An aspartate on a helix of the target, a bacterial ASCH domain-containing protein, was hydrogen-bonded by three consecutive residues of the starting nanobody (VHH). All structures and binding outcomes described here were computational estimates, and none was measured.

Target sequence: MKKIVVRFRAINKDTFRAIHDGVKTVETRAATSKYKSILAGDILVFVCGADRFERMIECVQYFADIPAMLAVISIERIMPGLKTLAEAEKVYHSFPGYKEKIKQFGIVAFELASI

Starting nanobody: QVQLQESGGGLVQAGGSLRLSCAASERSIKYFTVGWFRQGPGKEREFAAAIGGTERNTYYADSVKGRFTISRDNDKNTVYLQMNSLKPDDTAVYYCAAGIGGPDSNLFSEKARLYWGQGTQVTVSS

Predicted complex (target, then binder):
Amino acid sequence: MKKIVVRFRAINKDTFRAIHDGVKTVETRAATSKYKSILAGDILVFVCGADRFERMIECVQYFADIPAMLAVISIERIMPGLKTLAEAEKVYHSFPGYKEKIKQFGIVAFELASI
Amino acid sequence: QVQLQESGGGLVQAGGSLRLSCAASERSIKYFTVGWFRQGPGKEREFAAAIGGTERNTYYADSVKGRFTISRDNDKNTVYLQMNSLKPDDTAVYYCAAGIGGPDSNLFSEKARLYWGQGTQVTVSS
Repeated sequence: MKKIVVRFRAINKDTFRAIHDGVKTVETRAATSKYKSILAGDILVFVCGADRFERMIECVQYFADIPAMLAVISIERIMPGLKTLAEAEKVYHSFPGYKEKIKQFGIVAFELASI
Repeated sequence: QVQLQESGGGLVQAGGSLRLSCAASERSIKYFTVGWFRQGPGKEREFAAAIGGTERNTYYADSVKGRFTISRDNDKNTVYLQMNSLKPDDTAVYYCAAGIGGPDSNLFSEKARLYWGQGTQVTVSS
């Protein structure tokens, strides 16, 4: 069992709260080697400022790209408030280097255990 | 699709006040962090203020802190920027922008914003 820290900038507190409240139930990353050692049963430690909580990873899924992932996982579980593939792609591509990383490595989805 | 429309810009004397509005249409911006970027003459666009969706936390650039107040009314799908004690250096086009935080996102950066308004001019005369 490993613990992996996921830090949120203060301005991203809404996303942190969405995980805390069970609205966002899937956390994702470009599937670089850093994330390939993470397994079901490992713990994500979510941190925003002075607030923190933990969630166990219930399932790990790999996808070739964003369309493949969203064919299986509802966008609202990943990014509450978004409705379309185009919106999701725009968000992911706004992260430093993510368009290239997803193209090269694909995307990994961590389904979080229920509260 | 979210459509953002700014209003409330204009000409004002230094020391005066203006209130900008950013009205969203098509769908709710409840989950979006919404804020204002501004671009002064000959300058790059810079962050001014932002407010979180459900957490309602507020963030301000140092240059406007204490003078500007951002707020939101999710029932009206609108975000407001109250600008007090205006200075000539506040002269800029003010853009409303909405985004959602994700892995490694920096919502202080314009690159992380999904939707933008057309901008509203604020001119502060000395």

Numbering was sequential along each chain, with no antibody scheme, and residues belong to the nanobody unless labelled as the target's. The aspartate, target Asp14, met CDR2 residues 53–55. CDR1 lay against target residues between Pro80 and Glu87, while CDR3 reached from the target's Arg9–Asn12 loop to its helix bearing Lys90. Each mutant was built on the current lead, initially the starting nanobody.

Mutant p.Glu55Asp/p.Asn57Arg/p.Ser109Arg was predicted to underperform the current lead by a wide margin. Glu55 had formed a salt bridge with target Arg17, whereas Asn57 and Ser109 had made little or no contact. The mutant could not be placed reliably, but two added arginines may have been unfavorable for a site bearing target Lys13 and Arg17.

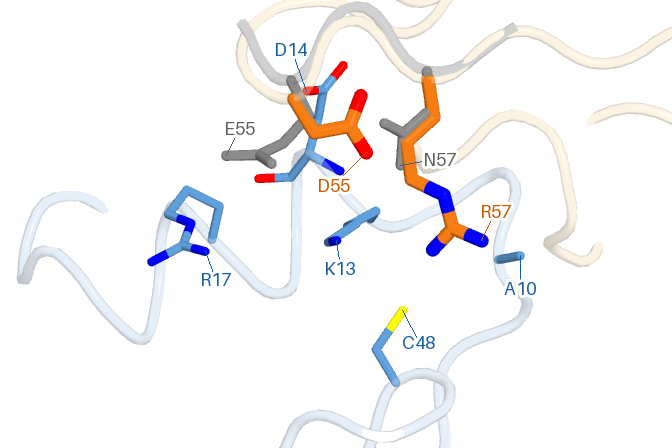
Substitutions p.Glu55Asp/p.Asn57Arg on the earlier pose near target Lys13, Asp14 and Arg17, with old side chains gray, new ones orange and target residues blue. The close-ups each come from a single predicted structure, whose polar contacts are dashed; the text goes by what most predictions agree on, which may be fewer bonds.

With p.Gly52Arg/p.Tyr115Leu, modelled target engagement was greatly reduced relative to the current lead. No dependable complex emerged. Leucine could not supply the hydrogen bond from Tyr115 to target Glu87, and arginine may have been too large where Gly52 had grazed target Asp14.

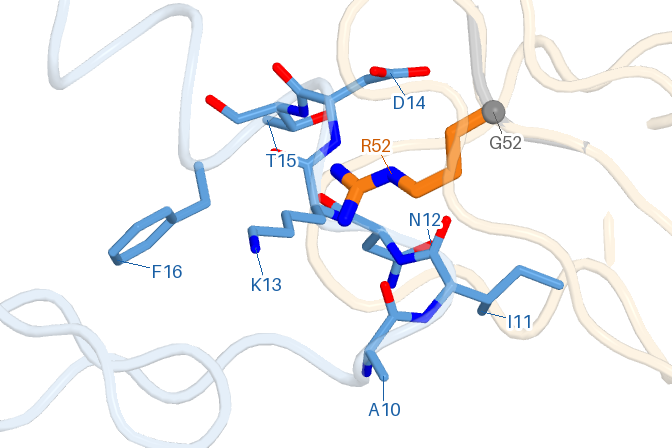
Substitution p.Gly52Arg on the earlier pose, beside target Ala10 through Phe16.

The p.Gly102His/p.Asn106Asp change seemed to help predicted binding, and this mutant became the current lead. Gly102 had only brushed target Asn12 and Phe95, whereas His102 hydrogen-bonded to the former through its backbone and packed against the latter, a contact Ser105 gave up. Asp106 kept its packing against target Arg9 and added a salt bridge. Either ring packing or charge pairing could have supplied the gain.

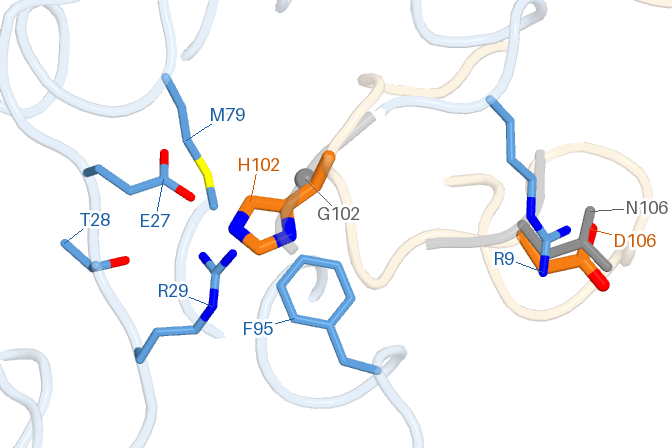
Substitutions p.Gly102His/p.Asn106Asp with target Arg9, Arg29 and Phe95.

Given p.Tyr31Asp/p.Gly52Ser/p.Leu114His, the mutant was expected to fall far short of the current lead in binding. Tyr31 had rested on target Pro80 and Gly81, and Leu114 on target Lys90 and Val91. More polar side chains plausibly suited these patches poorly, although no trustworthy pose was available to show it.

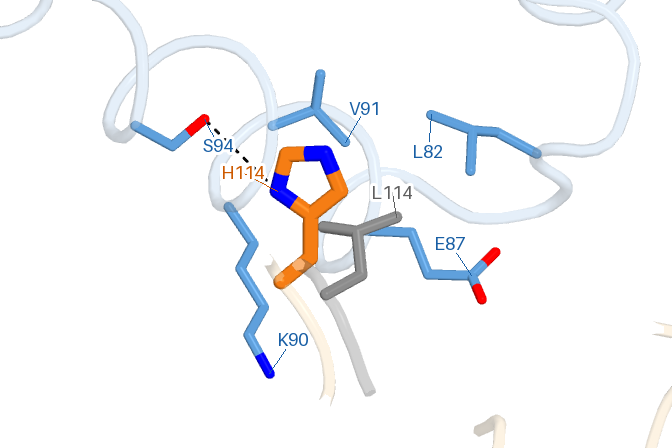
Substitution p.Leu114His among target Leu82, Lys90 and Val91.

Predicted affinity dropped sharply for p.Thr33Lys/p.Thr54Val/p.Glu110Ser. Lys33 gained a salt bridge to target Asp14 and a hydrogen bond to target Thr15, and Asp104 paired with target Arg29. However, Val54 packed against target Arg17 without either of the hydrogen bonds Thr54 had made to target Asp14. Backbone bonds from Glu55 to target Asp14 and from Ser105 to target Asn12 also disappeared, while position 110 stayed out of contact. The new charge pairs apparently did not compensate for the disturbed backbone bonding.

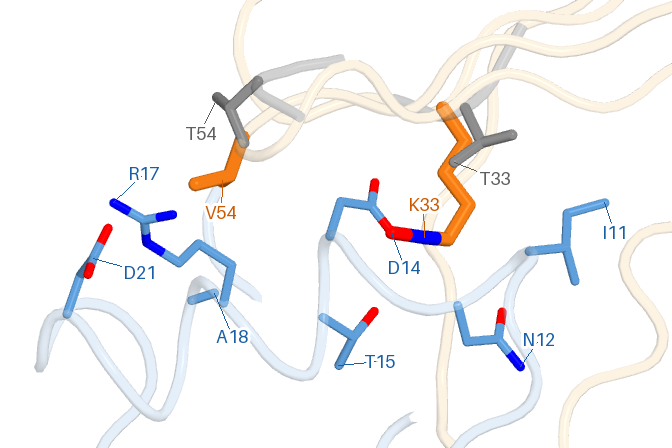
Substitutions p.Thr33Lys/p.Thr54Val with target Asp14, Thr15 and Arg17.

The set p.Tyr31Arg/p.Gly53Ala/p.Asn57Ser stood far below the current lead in the predictions. Its binding mode was unresolved. Gly53 had bonded to target Asp14 through its backbone, where even a methyl group might have been awkward, but the mutant also lacked the Tyr31 ring that had covered target Pro80.

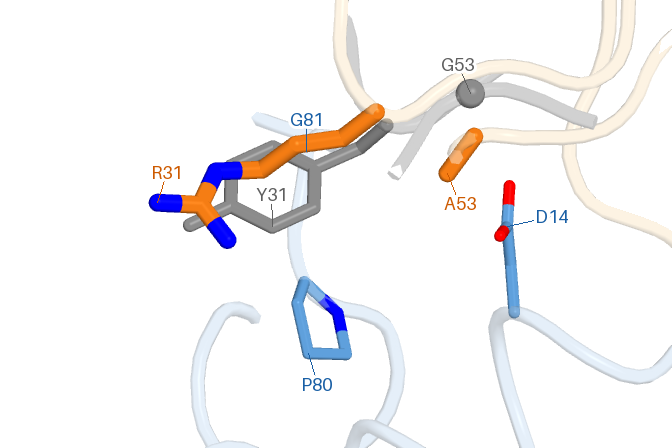
Substitutions p.Tyr31Arg/p.Gly53Ala on the earlier pose, with target Asp14, Pro80 and Gly81.

The effect of p.Tyr31Phe/p.Asn57Asp/p.Asp106Glu was a large reduction in computed engagement. No reliable pose was found, although the changes were modest: a hydroxyl removed near target Pro80, a charge added near target Lys13, and a longer acid facing target Arg9. The earlier contacts did not explain so large a loss.

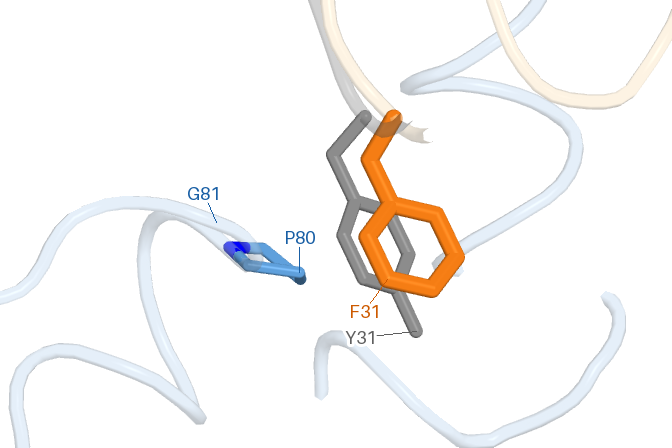
Substitution p.Tyr31Phe on the earlier pose, against target Pro80 and Gly81.

The p.Thr54Ile/p.Glu55Thr/p.Arg56Tyr change appeared to benefit modelled binding and was carried forward. Ile54 lost the threonine hydroxyl but, unlike the earlier valine, kept the backbone bond to target Asp14, packing against it and target Arg17. Thr55 exchanged the salt bridge with target Arg17 for an extra hydrogen bond to target Asp14, which Tyr56 only skimmed. Elsewhere, Tyr31 reached target Val23, Ser105 regained target Phe95, and Asp106 lost its salt bridge. Replacing an acid with a hydrogen-bond donor beside the target aspartate may have contributed.

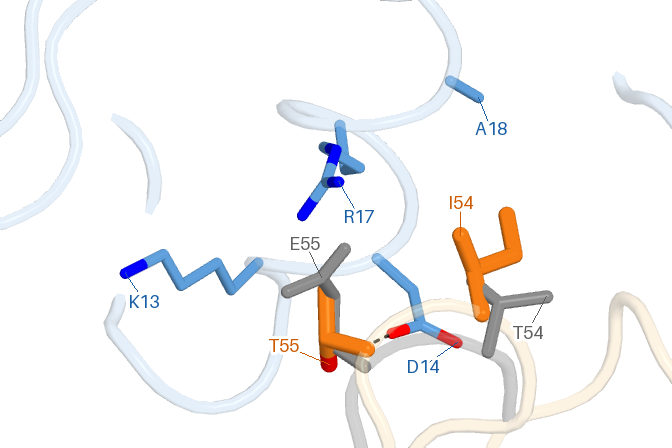
Substitutions p.Thr54Ile/p.Glu55Thr with target Lys13, Asp14, Arg17 and Ala18.

With p.Tyr59Glu/p.Asp104Ser/p.Tyr115Ser, binding was expected to be much weaker than that of the current lead. In the lead, Tyr59 had bonded to the backbone of target Ala10 and packed against target Ile11, Asp104 had engaged target Arg29 and Tyr98, and Tyr115 had bonded to target Glu87. Removing two rings and a salt bridge together may explain why no convincing complex was obtained.

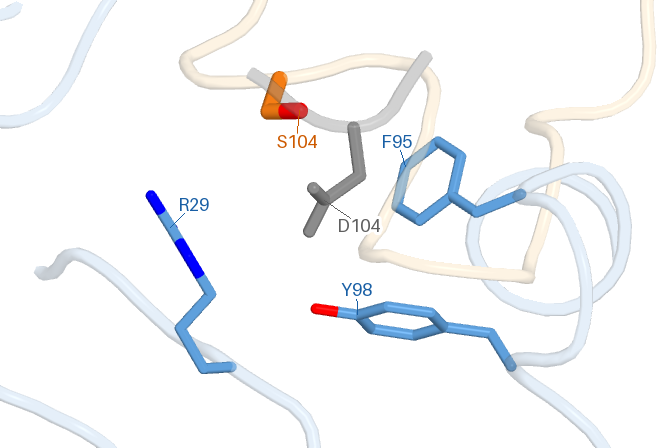
Substitution p.Asp104Ser on the earlier pose, with target Arg29, Phe95 and Tyr98.

Computed affinity rose for p.Ala112Asn/p.Arg113Tyr/p.Leu114Gly, which became the current lead. Asn112 hydrogen-bonded to the backbone of target Ser94 and packed against target Pro96, where alanine had scarcely made contact. Position 113 remained marginal. Gly114 gave up leucine's hold on target Lys90 and Val91, and contacts from Arg27 and Tyr31 to target Gly81 and from Ile100 to target Leu82 were lost. Framework Gln1, however, gained hydrogen bonds to target Ala86 and Glu87, suggesting that the nanobody had settled into a somewhat different orientation.

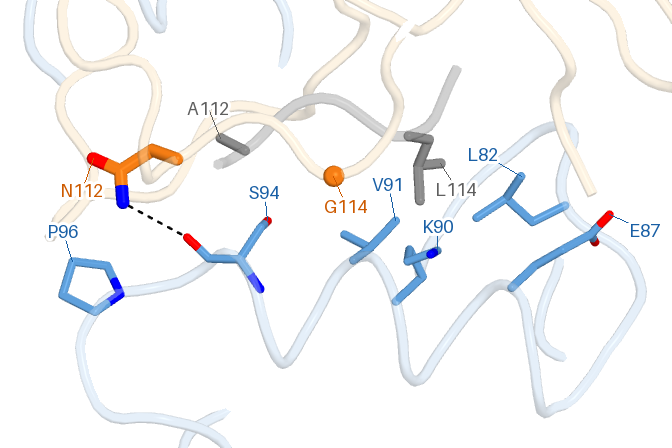
Substitutions p.Ala112Asn/p.Leu114Gly with target Lys90, Val91, Ser94 and Pro96.

Mutant p.Gly53Asn/p.Ile54Lys/p.Asn112Leu was predicted to trail the current lead badly. Its position on the target was uncertain. Lysine would have brought positive charge to where Ile54 had packed against target Arg17 and Ala18, asparagine might have distorted the backbone at position 53, and leucine could not reproduce the Asn112 bond to target Ser94.

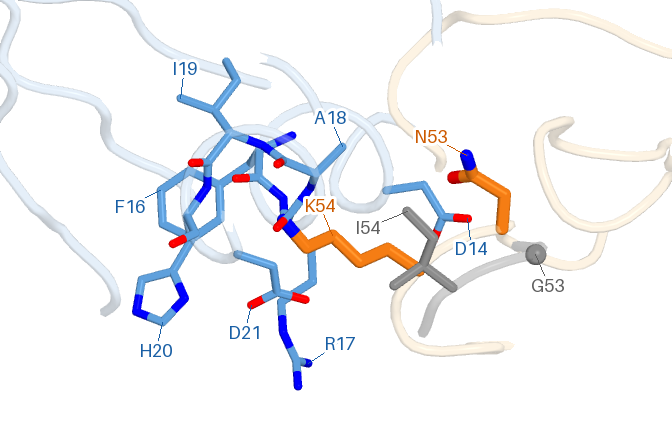
Substitutions p.Gly53Asn/p.Ile54Lys on the earlier pose, near target Asp14, Arg17 and Ala18.

After p.Arg27Lys/p.Asn112Leu, modelled engagement was far below that of the current lead. No pose could be trusted. Arg27 had lain against target Lys83 and formed a salt bridge with target Glu87, and lysine kept the charge with less reach and no guanidinium group. Leu112 had now appeared in two poor mutants, consistent with a role for the asparagine amide, though neither isolated it.

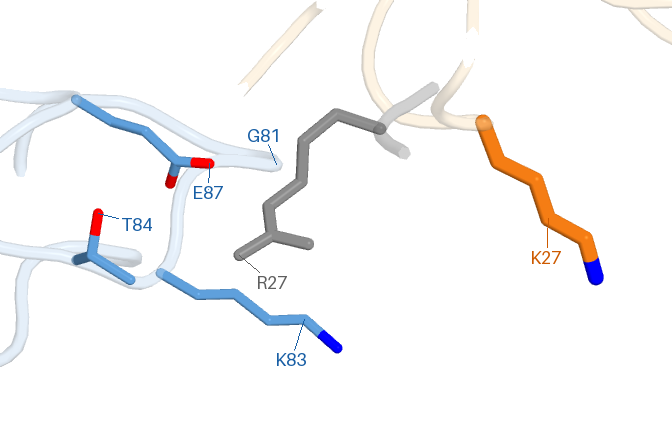
Substitution p.Arg27Lys on the earlier pose, with target Lys83 and Glu87.

The p.Gly52His/p.Asn112Ala change seemed to hurt predicted binding severely. The complex was poorly defined. Alanine removed the side chain that had bonded to target Ser94, and histidine, like arginine and serine before it, may have lacked room at position 52 beside target Asp14.

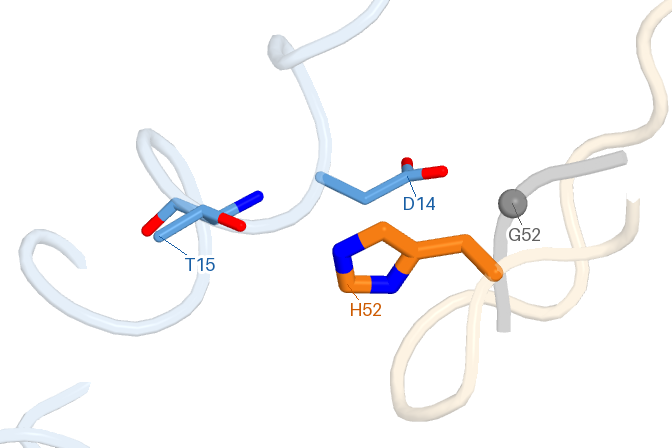
Substitution p.Gly52His next to target Asp14 and Thr15.

Given p.Tyr31Val/p.Gly53Arg/p.Gly101Arg, the mutant was expected to bind far less well than the current lead. It had no credible placement. Gly53 and Gly101 had made backbone hydrogen bonds to target Asp14 and Thr15, respectively, and arginines probably obstructed such close approach. Valine also offered less surface than Tyr31 to target Val23 and Pro80.

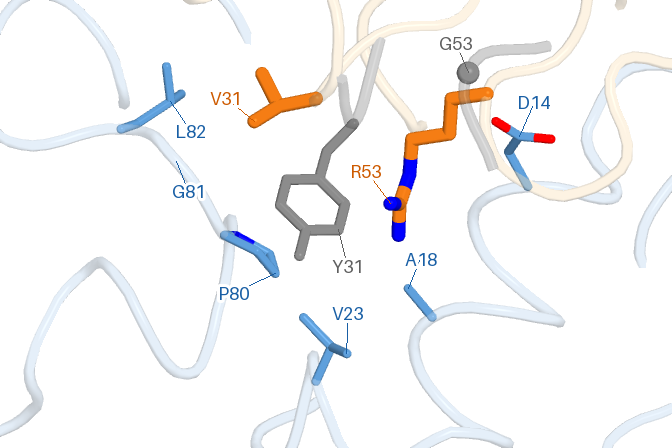
Substitutions p.Tyr31Val/p.Gly53Arg on the earlier pose, with target Asp14, Val23 and Pro80.

Predicted affinity fell steeply for p.Gly52Gln/p.Tyr59Trp/p.His102Arg. In the current lead, His102 had packed against target Phe95 and Tyr98 and hydrogen-bonded to the latter, a role perhaps ill suited to a long, charged arginine. Tryptophan lacked the Tyr59 hydroxyl for bonding to target Ala10, and position 52 was again enlarged. The new contacts could not be established.

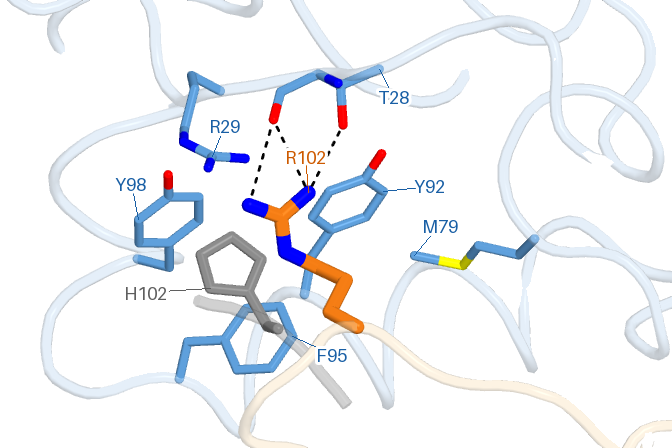
Substitution p.His102Arg among target Arg29, Phe95 and Tyr98.

The set p.Thr55Asp/p.His102Gly/p.Gly114Leu greatly underperformed the current lead in the calculations. Asp55 formed a salt bridge with target Arg17 but lost threonine's packing and side-chain bond to target Asp14. Gly102 lost target Tyr98 and retained only glancing contact with target Asn12 and Phe95. Leu114 again packed against target Lys90 and Val91, and the older contacts with target Gly81 and Leu82 returned as the Gln1 bonds vanished. Any of these losses could have mattered.

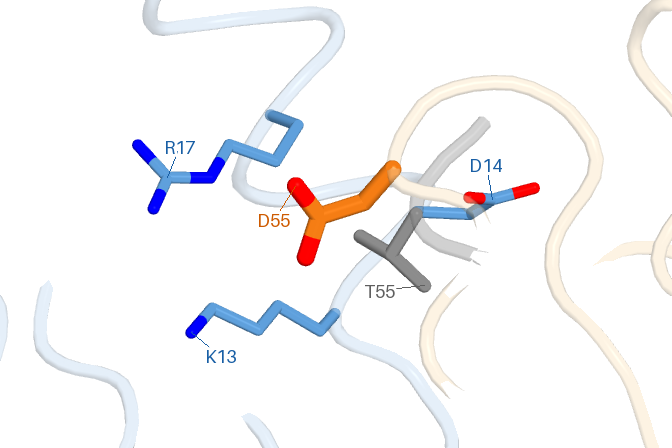
Substitution p.Thr55Asp with target Lys13, Asp14 and Arg17.

With p.His102Phe/p.Ser105Tyr/p.Tyr115Gln, computed engagement was much reduced relative to the current lead. Phe102 kept none of histidine's contacts with target Phe95 and Tyr98, suggesting that a ring alone was insufficient. Tyr105 retained the backbone bond to target Asn12 but lost that to target Arg9, and Gln115 lacked tyrosine's packing against target Lys90. Gln1 again lost its bonds while CDR1 regained target Gly81, here with Gly114 still present.

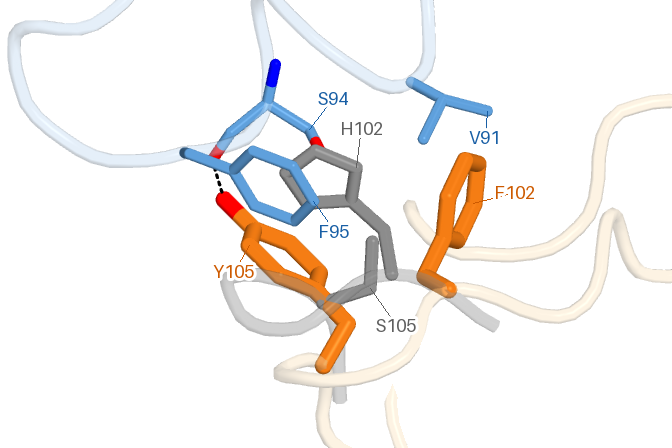
Substitutions p.His102Phe/p.Ser105Tyr near target Val91, Ser94 and Phe95, with the old binder laid onto the new pose.

The p.Leu107Thr/p.Gly114Leu change appeared to harm modelled binding greatly. Thr107 still touched target Ile11 but no longer target Asn12. Leu114 packed against target Leu82, Lys90 and Val91, and the contacts with target Gly81 returned while those of Gln1 were lost. Better local packing at position 114 may thus have come at the cost of the overall fit, although the smaller, more polar residue 107 could also have been responsible.

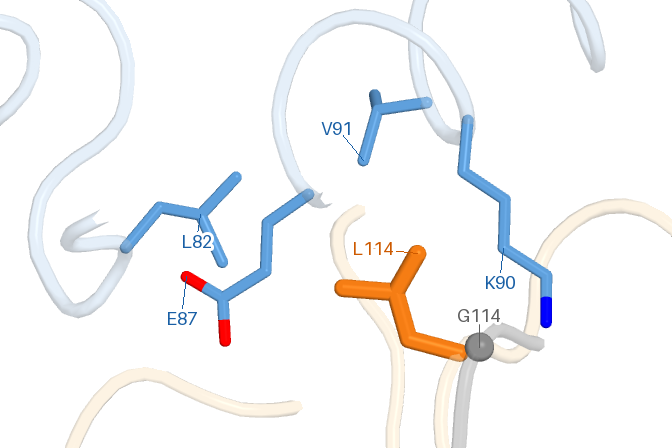
Substitution p.Gly114Leu with target Leu82, Glu87, Lys90 and Val91, with the old binder laid onto the new pose.

The best design overall carried p.Thr54Ile/p.Glu55Thr/p.Arg56Tyr in CDR2 and p.Gly102His/p.Asn106Asp/p.Ala112Asn/p.Arg113Tyr/p.Leu114Gly in CDR3. It was predicted to bind far better than the starting nanobody, and its interface was modelled with confidence.

Final nanobody: QVQLQESGGGLVQAGGSLRLSCAASERSIKYFTVGWFRQGPGKEREFAAAIGGITYNTYYADSVKGRFTISRDNDKNTVYLQMNSLKPDDTAVYYCAAGIGHPDSDLFSEKNYGYWGQGTQVTVSS

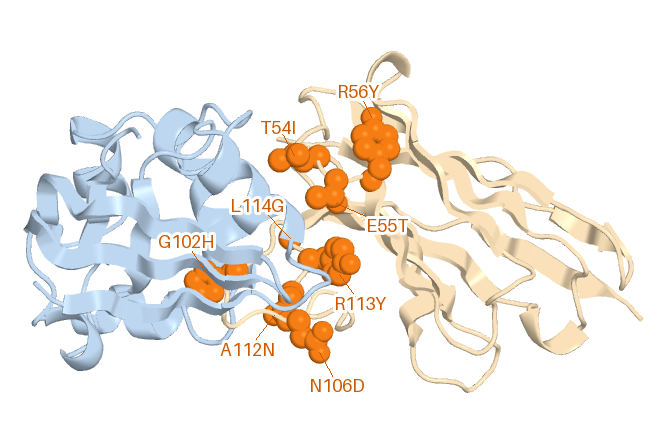
The whole final complex, with the target pale blue, the binder pale orange and side chains that differ from the start as orange spheres.

Taken together, the predictions favored a binder that brought its backbone close to target Arg9, Asn12, Asp14 and Thr15. Around the aspartate, this meant glycines at 52 and 53, a nonpolar isoleucine at 54 and a small, neutral hydrogen-bond donor at 55. In CDR3, they favored compact residues at 101 and 105, a hydrogen-bonding ring at 102 for target Phe95 and Tyr98, Pro103 against target Val6 and Phe8, and a short acid at 106 beside target Arg9. An amide at 112 reached the backbone of target Ser94, and glycine at 114 accompanied the engagement of Gln1. Phe47, Tyr59, Leu107 and Phe108 supplied hydrophobic cover for target Ile11, while Arg27 paired with target Glu87, and Tyr31 and Tyr115 rested on target Pro80 and Lys90, respectively.

Because substitutions always came in groups, these preferences were inferences about combinations. The predictions disfavored mutants that enlarged the glycines at 52, 53, 101 or 114, replaced the tyrosines at 31, 59 or 115, removed His102 or Asn112, or gained a salt bridge while losing hydrogen bonds to target Asp14.